The target is the copper chaperone PCu(A)C from a Gemmatimonadota bacterium, possibly a single domain of it.

Target sequence: MRRVLLALGLAAACTGSDPLLERVRSAEVTIGDLDVARAYALPPFTDAPMPLYLTVTNRGATADTLVAVRGGEGFPAPMMHGSGMGMLDALPVPAGGALRLEPGALHLMFDPPLPPVARGDSIAVTLTFRRAGSVTIWAPVIGYDEVDAVREE

Starting binder and initial baseline: PIDYEKELIKYGVEKKMAKKIAKALENIIEKQNASVDIFYSPGTKKPYAFLYNKKGYLRGGIKIDDKLINKIKDMSDDEITDTVYKLMKQ

Every structure and binding outcome here is a computed prediction, with no experimental measurement behind it.

Swapping F to I at position 39, P to H at 42 and T to K at 44 likely makes the binder far looser than the baseline. In the baseline, binder F39 lies on strand 1 against target P49, M79, H81 and M109, while loop residues P42 and T44 touch target M79 and P112. The mutant has no reliable placement. Isoleucine may cover this largely nonpolar patch less well than a ring, but the swaps cannot be separated.

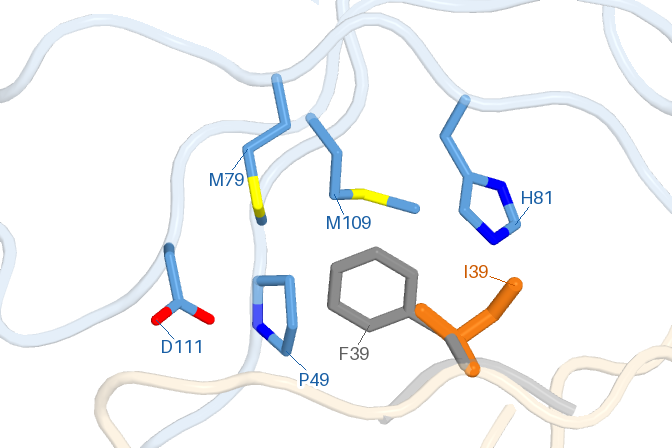
F to I at position 39, overlaid on the baseline pose near target P49, M79, H81 and M109, with the old side chain gray, the new one orange and target residues blue. Only one of the repeated predictions is pictured each time, with dashes for its possible hydrogen bonds; the discussion ignores those that don't recur across predictions.

If D to S at position 37, Y to R at 48 and L to A at 58 are applied, predicted binding drops sharply. Baseline D37 hydrogen-bonds to target S83 and the G84 backbone. Binder Y48, on strand 2, covers target F45, D47, A48 and P49, and loop residue L58 meets target L42 and Y144. The mutant's pose is uncertain, plausibly because too much hydrophobic surface is gone.

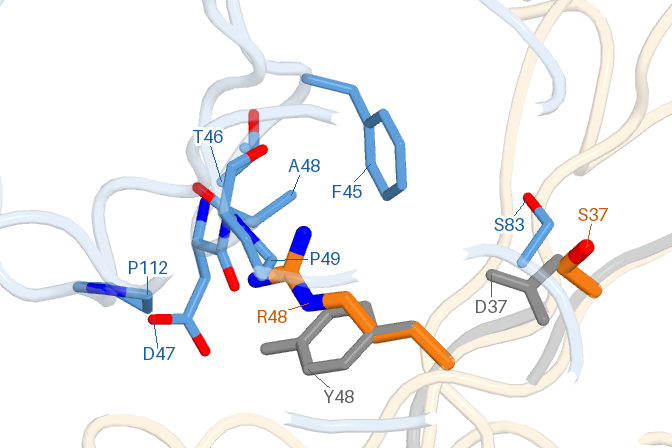
Y to R at position 48 and D to S at 37, overlaid on the baseline pose near target F45, D47, P49 and S83.

With Y to L at position 48, L to A at 58 and R to Y at 59, the modelled hold on the target loosens greatly. Again no dependable pose emerges. Binder R59, on strand 3, only grazes target Y144 and D145 in the baseline. Like the previous mutant, this one removes the ring at 48 and shortens 58, so either loss could be responsible.

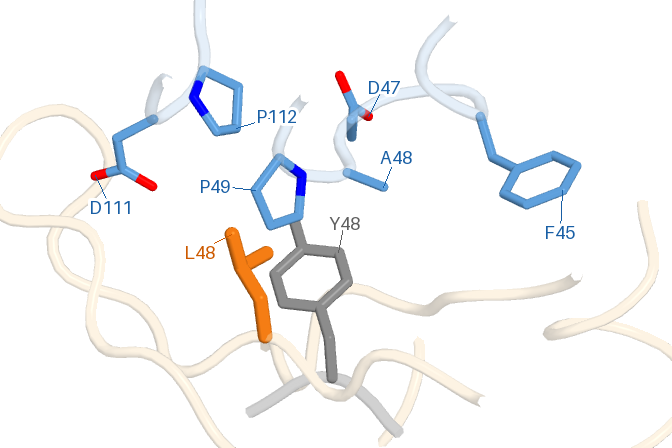
Y to L at position 48, with target F45, D47, A48 and P49.

Binding by the mutant with S to D at position 41 is predicted to trail the baseline. Binder S41, on strand 1, hydrogen-bonds to target D111, and aspartate there would bring two negative charges together. That repulsion may explain why the binder adopts a different pose, with D41 hydrogen-bonded to target T65 and salt-bridged to R130.

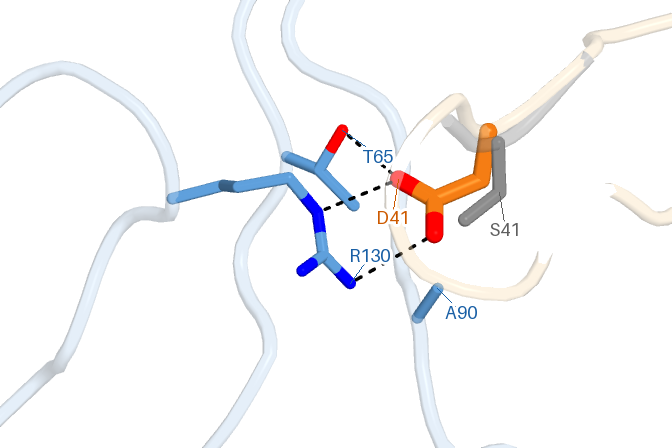
S to D at position 41, with the old binder overlaid on the new pose near target T65 and R130.

Swapping S to A at position 41 and F to W at 50 likely gives a looser binder. Binder A41 touches target P49 but has no hydroxyl for D111. On strand 2, F50 rests against target F45, P49 and M109, whereas W50 contacts P51 instead. The lost hydrogen bond, a poorly fitting larger ring, or both could account for this.

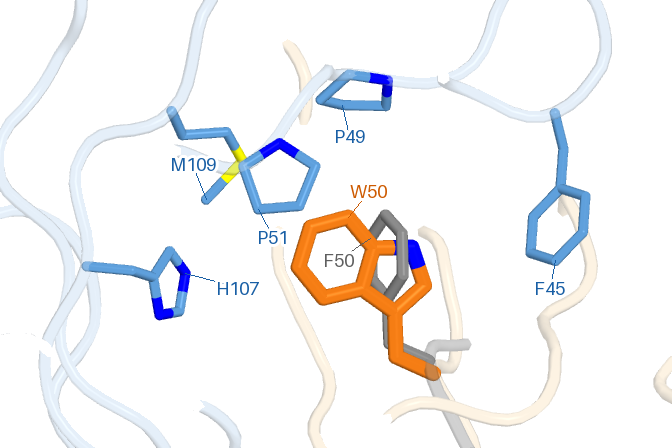
F to W at position 50, with target F45, P49, P51 and M109.

If K to R at position 55, Y to N at 57 and G to A at 61 are applied, predicted binding goes up. In the binder's loop, R55 keeps the salt bridge to target D148, lies against that residue and adds a backbone hydrogen bond to target R151, despite their like charges. Binder N57 hydrogen-bonds to both D148 and R151, whereas tyrosine bonded only to D148. On strand 3, A61 rests a methyl against target F45, which glycine scarcely reached. Credit cannot be divided, and all three swaps enter the baseline.

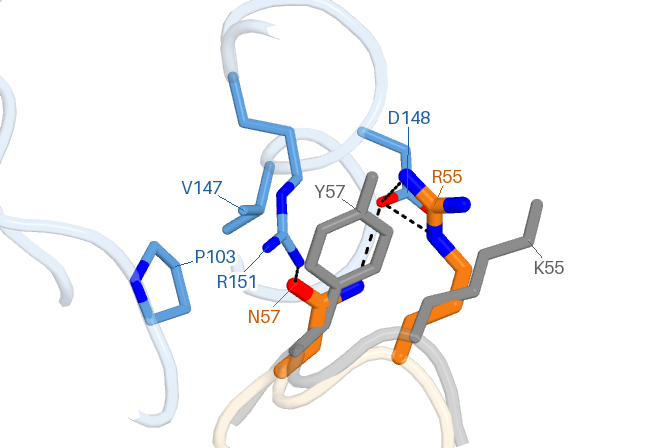
Y to N at position 57 and K to R at 55, with target V147, D148 and R151.

With G to N at position 43, the modelled hold is essentially unchanged. Binder G43, in a loop, hydrogen-bonds to target D111 through its backbone, while N43 simply leans on that residue. The exchange appears roughly even, and the baseline keeps glycine.

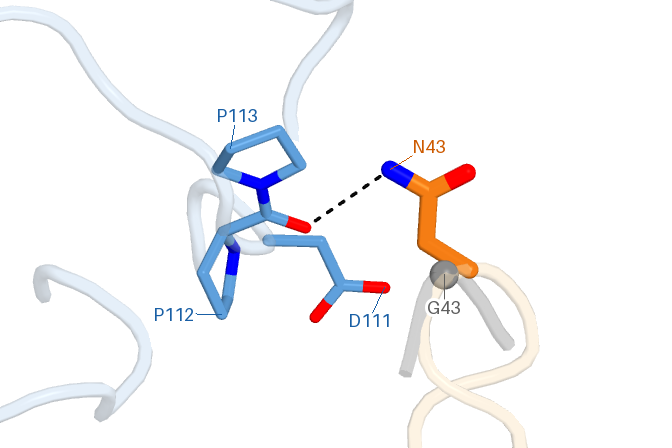
G to N at position 43, with target D111, P112 and P113.

Binding by the mutant with R to E at position 55 and A to Q at 61 is expected to fall short of the baseline. Binder E55 keeps the backbone bond to target R151 but loses the salt bridge, placing an acid beside target D148. Binder Q61 still touches target F45. The charge reversal is the likelier cause, though it is not tested alone.

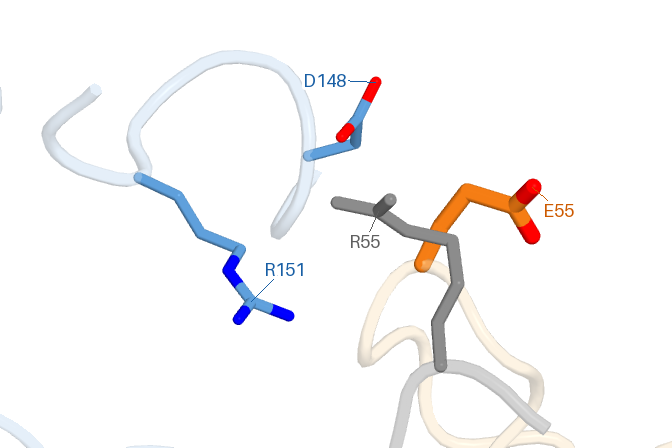
R to E at position 55, with target D148 and R151.

Swapping D to E at position 37 and F to Y at 39 likely makes the binder tighter. Binder Y39 gives up target M79 but stays against P49, H81 and M109, and it now hydrogen-bonds to D111. Binder E37 still touches target S83 but loses the bond to G84, and binder P42 gains contact with target M87. A ring with a polar tip seems suited to a nonpolar patch edged by an acid, although either swap could contribute. Both join the baseline.

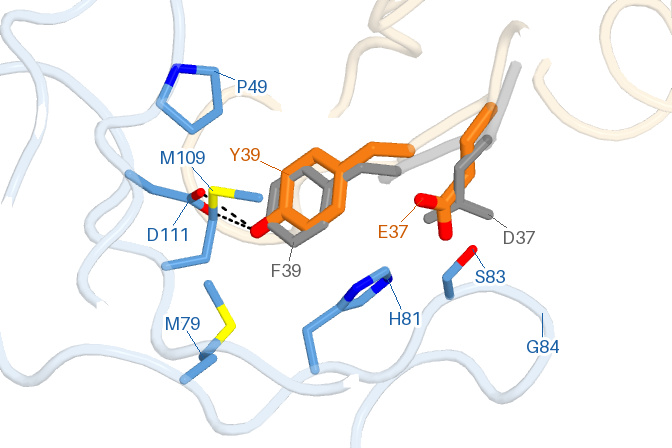
F to Y at position 39 and D to E at 37, with target P49, H81, S83, M109 and D111.

If Q to K at position 90 is applied, predicted binding stays about flat. This terminal binder residue reaches target T46 through its backbone, and lysine retains part of that hydrogen bonding. The side chain seems to matter little, and Q90 stays.

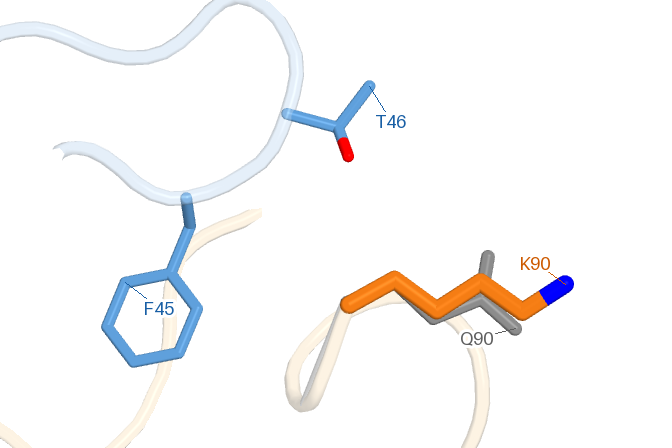
Q to K at position 90, with target F45 and T46.

With Y to W at position 39 and N to H at 57, the modelled hold loosens markedly. Binder W39 reaches target M79 and hydrogen-bonds to H81, but loses M109 and the bond to D111. Binder H57 bonds to target R151 without D148, and neighbouring R55 loses some of its contact with both. Each swap gives up a hydrogen bond to an aspartate, which may explain the drop.

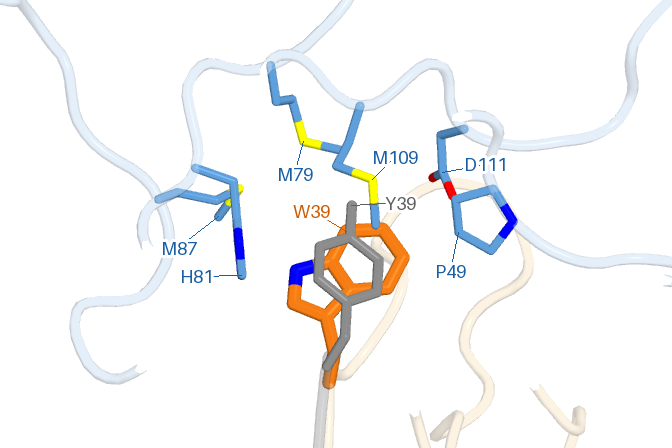
Y to W at position 39, with target P49, M79, H81, M109 and D111.

Binding by the mutant with R to N at position 55, N to K at 57 and R to I at 59 is predicted to trail the baseline by far. Binder K57 takes over the salt bridge to target D148, but the hydrogen bonds from 57 vanish and N55 hardly reaches target R151. Binder I59 cannot make the hydrogen bond that R59 now forms with the target's Y144 backbone. A relocated salt bridge apparently does not replace this network.

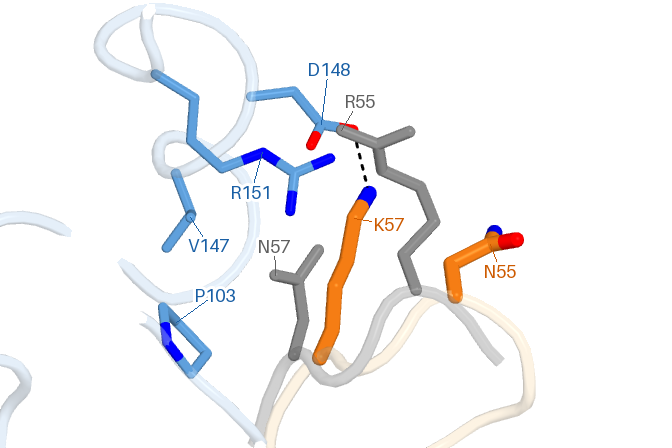
N to K at position 57 and R to N at 55, with target D148 and R151.

Swapping G to P at position 56 likely yields a tighter binder. Binder G56 forms a backbone hydrogen bond with target G104, whereas P56 bonds through its backbone to target R151, taking that role from R55. Elsewhere, binder E37 gains a hydrogen bond to target S83, and binder Y52 and L58 pick up target G104 and L42. Proline may stiffen the loop in a useful shape. This swap is carried into the baseline.

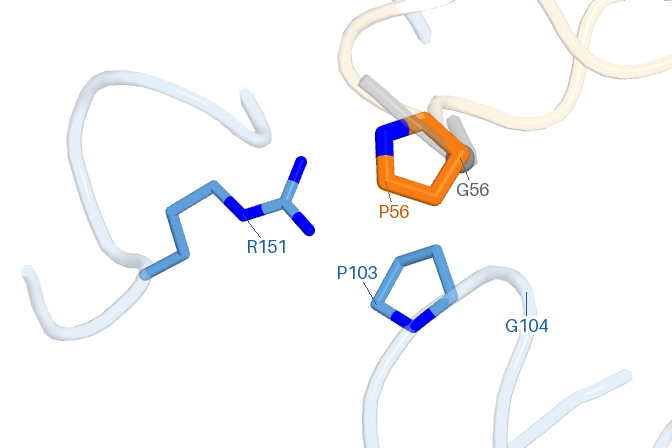
G to P at position 56, with target P103, G104 and R151.

If Y to S at position 52 and N to D at 57 are applied, predicted binding falls steeply. Binder Y52, on strand 2, lies over target P103 and G104, while serine makes no lasting contact. Binder D57 loses the hydrogen bonds to target D148 and R151 and sets its negative charge near D148. Lost packing and repulsion probably both count.

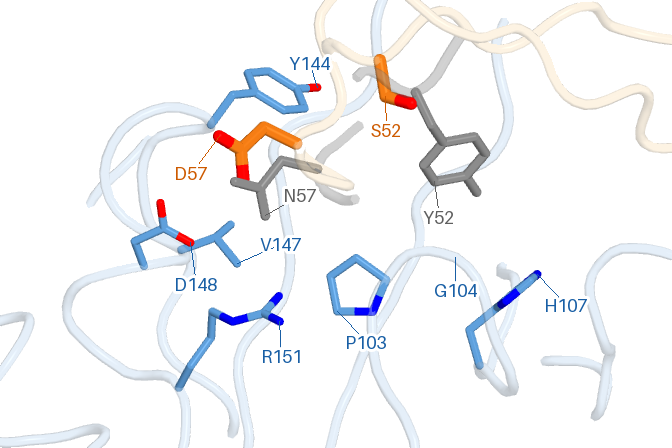
N to D at position 57 and Y to S at 52, with target P103, G104, D148 and R151.

With P to A at position 42 and N to S at 57, the modelled hold loosens. Binder A42 leaves target M87 and only brushes D111. Binder S57 bonds to target R151 but not D148, perhaps being too short to span them, and binder E37 loses its bond to target S83. The baseline stands.

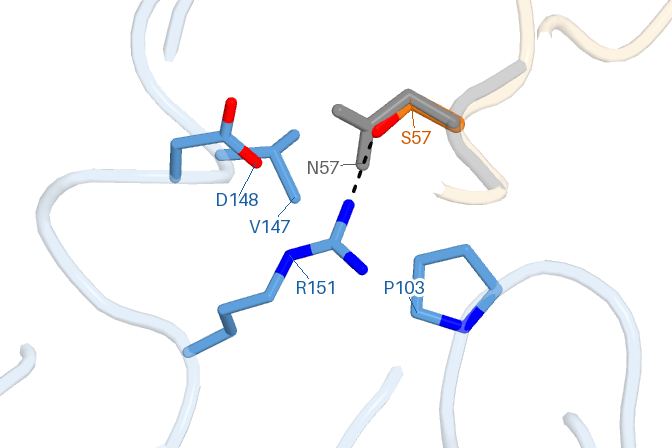
N to S at position 57, with target V147, D148 and R151.

The best design is the mutant that introduces P56, and it carries E37, Y39, R55, P56, N57 and A61. It is predicted to bind far better than the starting binder, with a confidently modelled interface.

Final sequence: PIDYEKELIKYGVEKKMAKKIAKALENIIEKQNASVEIYYSPGTKKPYAFLYNKRPNLRGAIKIDDKLINKIKDMSDDEITDTVYKLMKQ

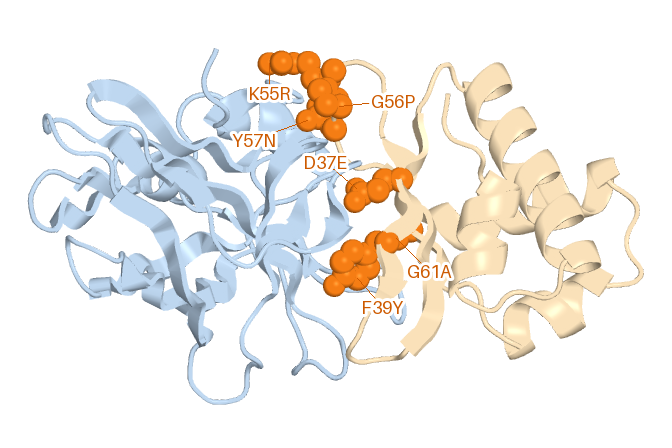
The final complex, with the target pale blue, the binder pale orange and side chains that differ from the start as orange spheres.

For this target, the predictions favor a nonpolar centre flanked by well-matched polar groups. At the centre, they favor aromatic binder residues Y39, Y48 and F50 around target P49 and M109. Binder Y52 covers target P103 and G104, L58 meets target L42, F45, P51 and Y144, and small A61 fits against F45.

At one flank, target D111 is best served by hydrogen-bond donors, namely the hydroxyls of binder Y39 and S41 and the backbone of G43. At the other, the predictions favor a positive side chain at binder position 55 for target D148, proline at 56, and asparagine at 57, whose amide can donate to D148 while accepting from R151. Binder R59 adds a bond to the target's Y144 backbone.

The predictions argue against acids at binder positions 41, 55 and 57, which face target aspartates. They also disfavor tryptophan at 39 or 50, losing the rings at 39, 48 or 52, and shortening L58. Apart from the acid at 41, these warnings come from combined swaps, so each is less certain on its own.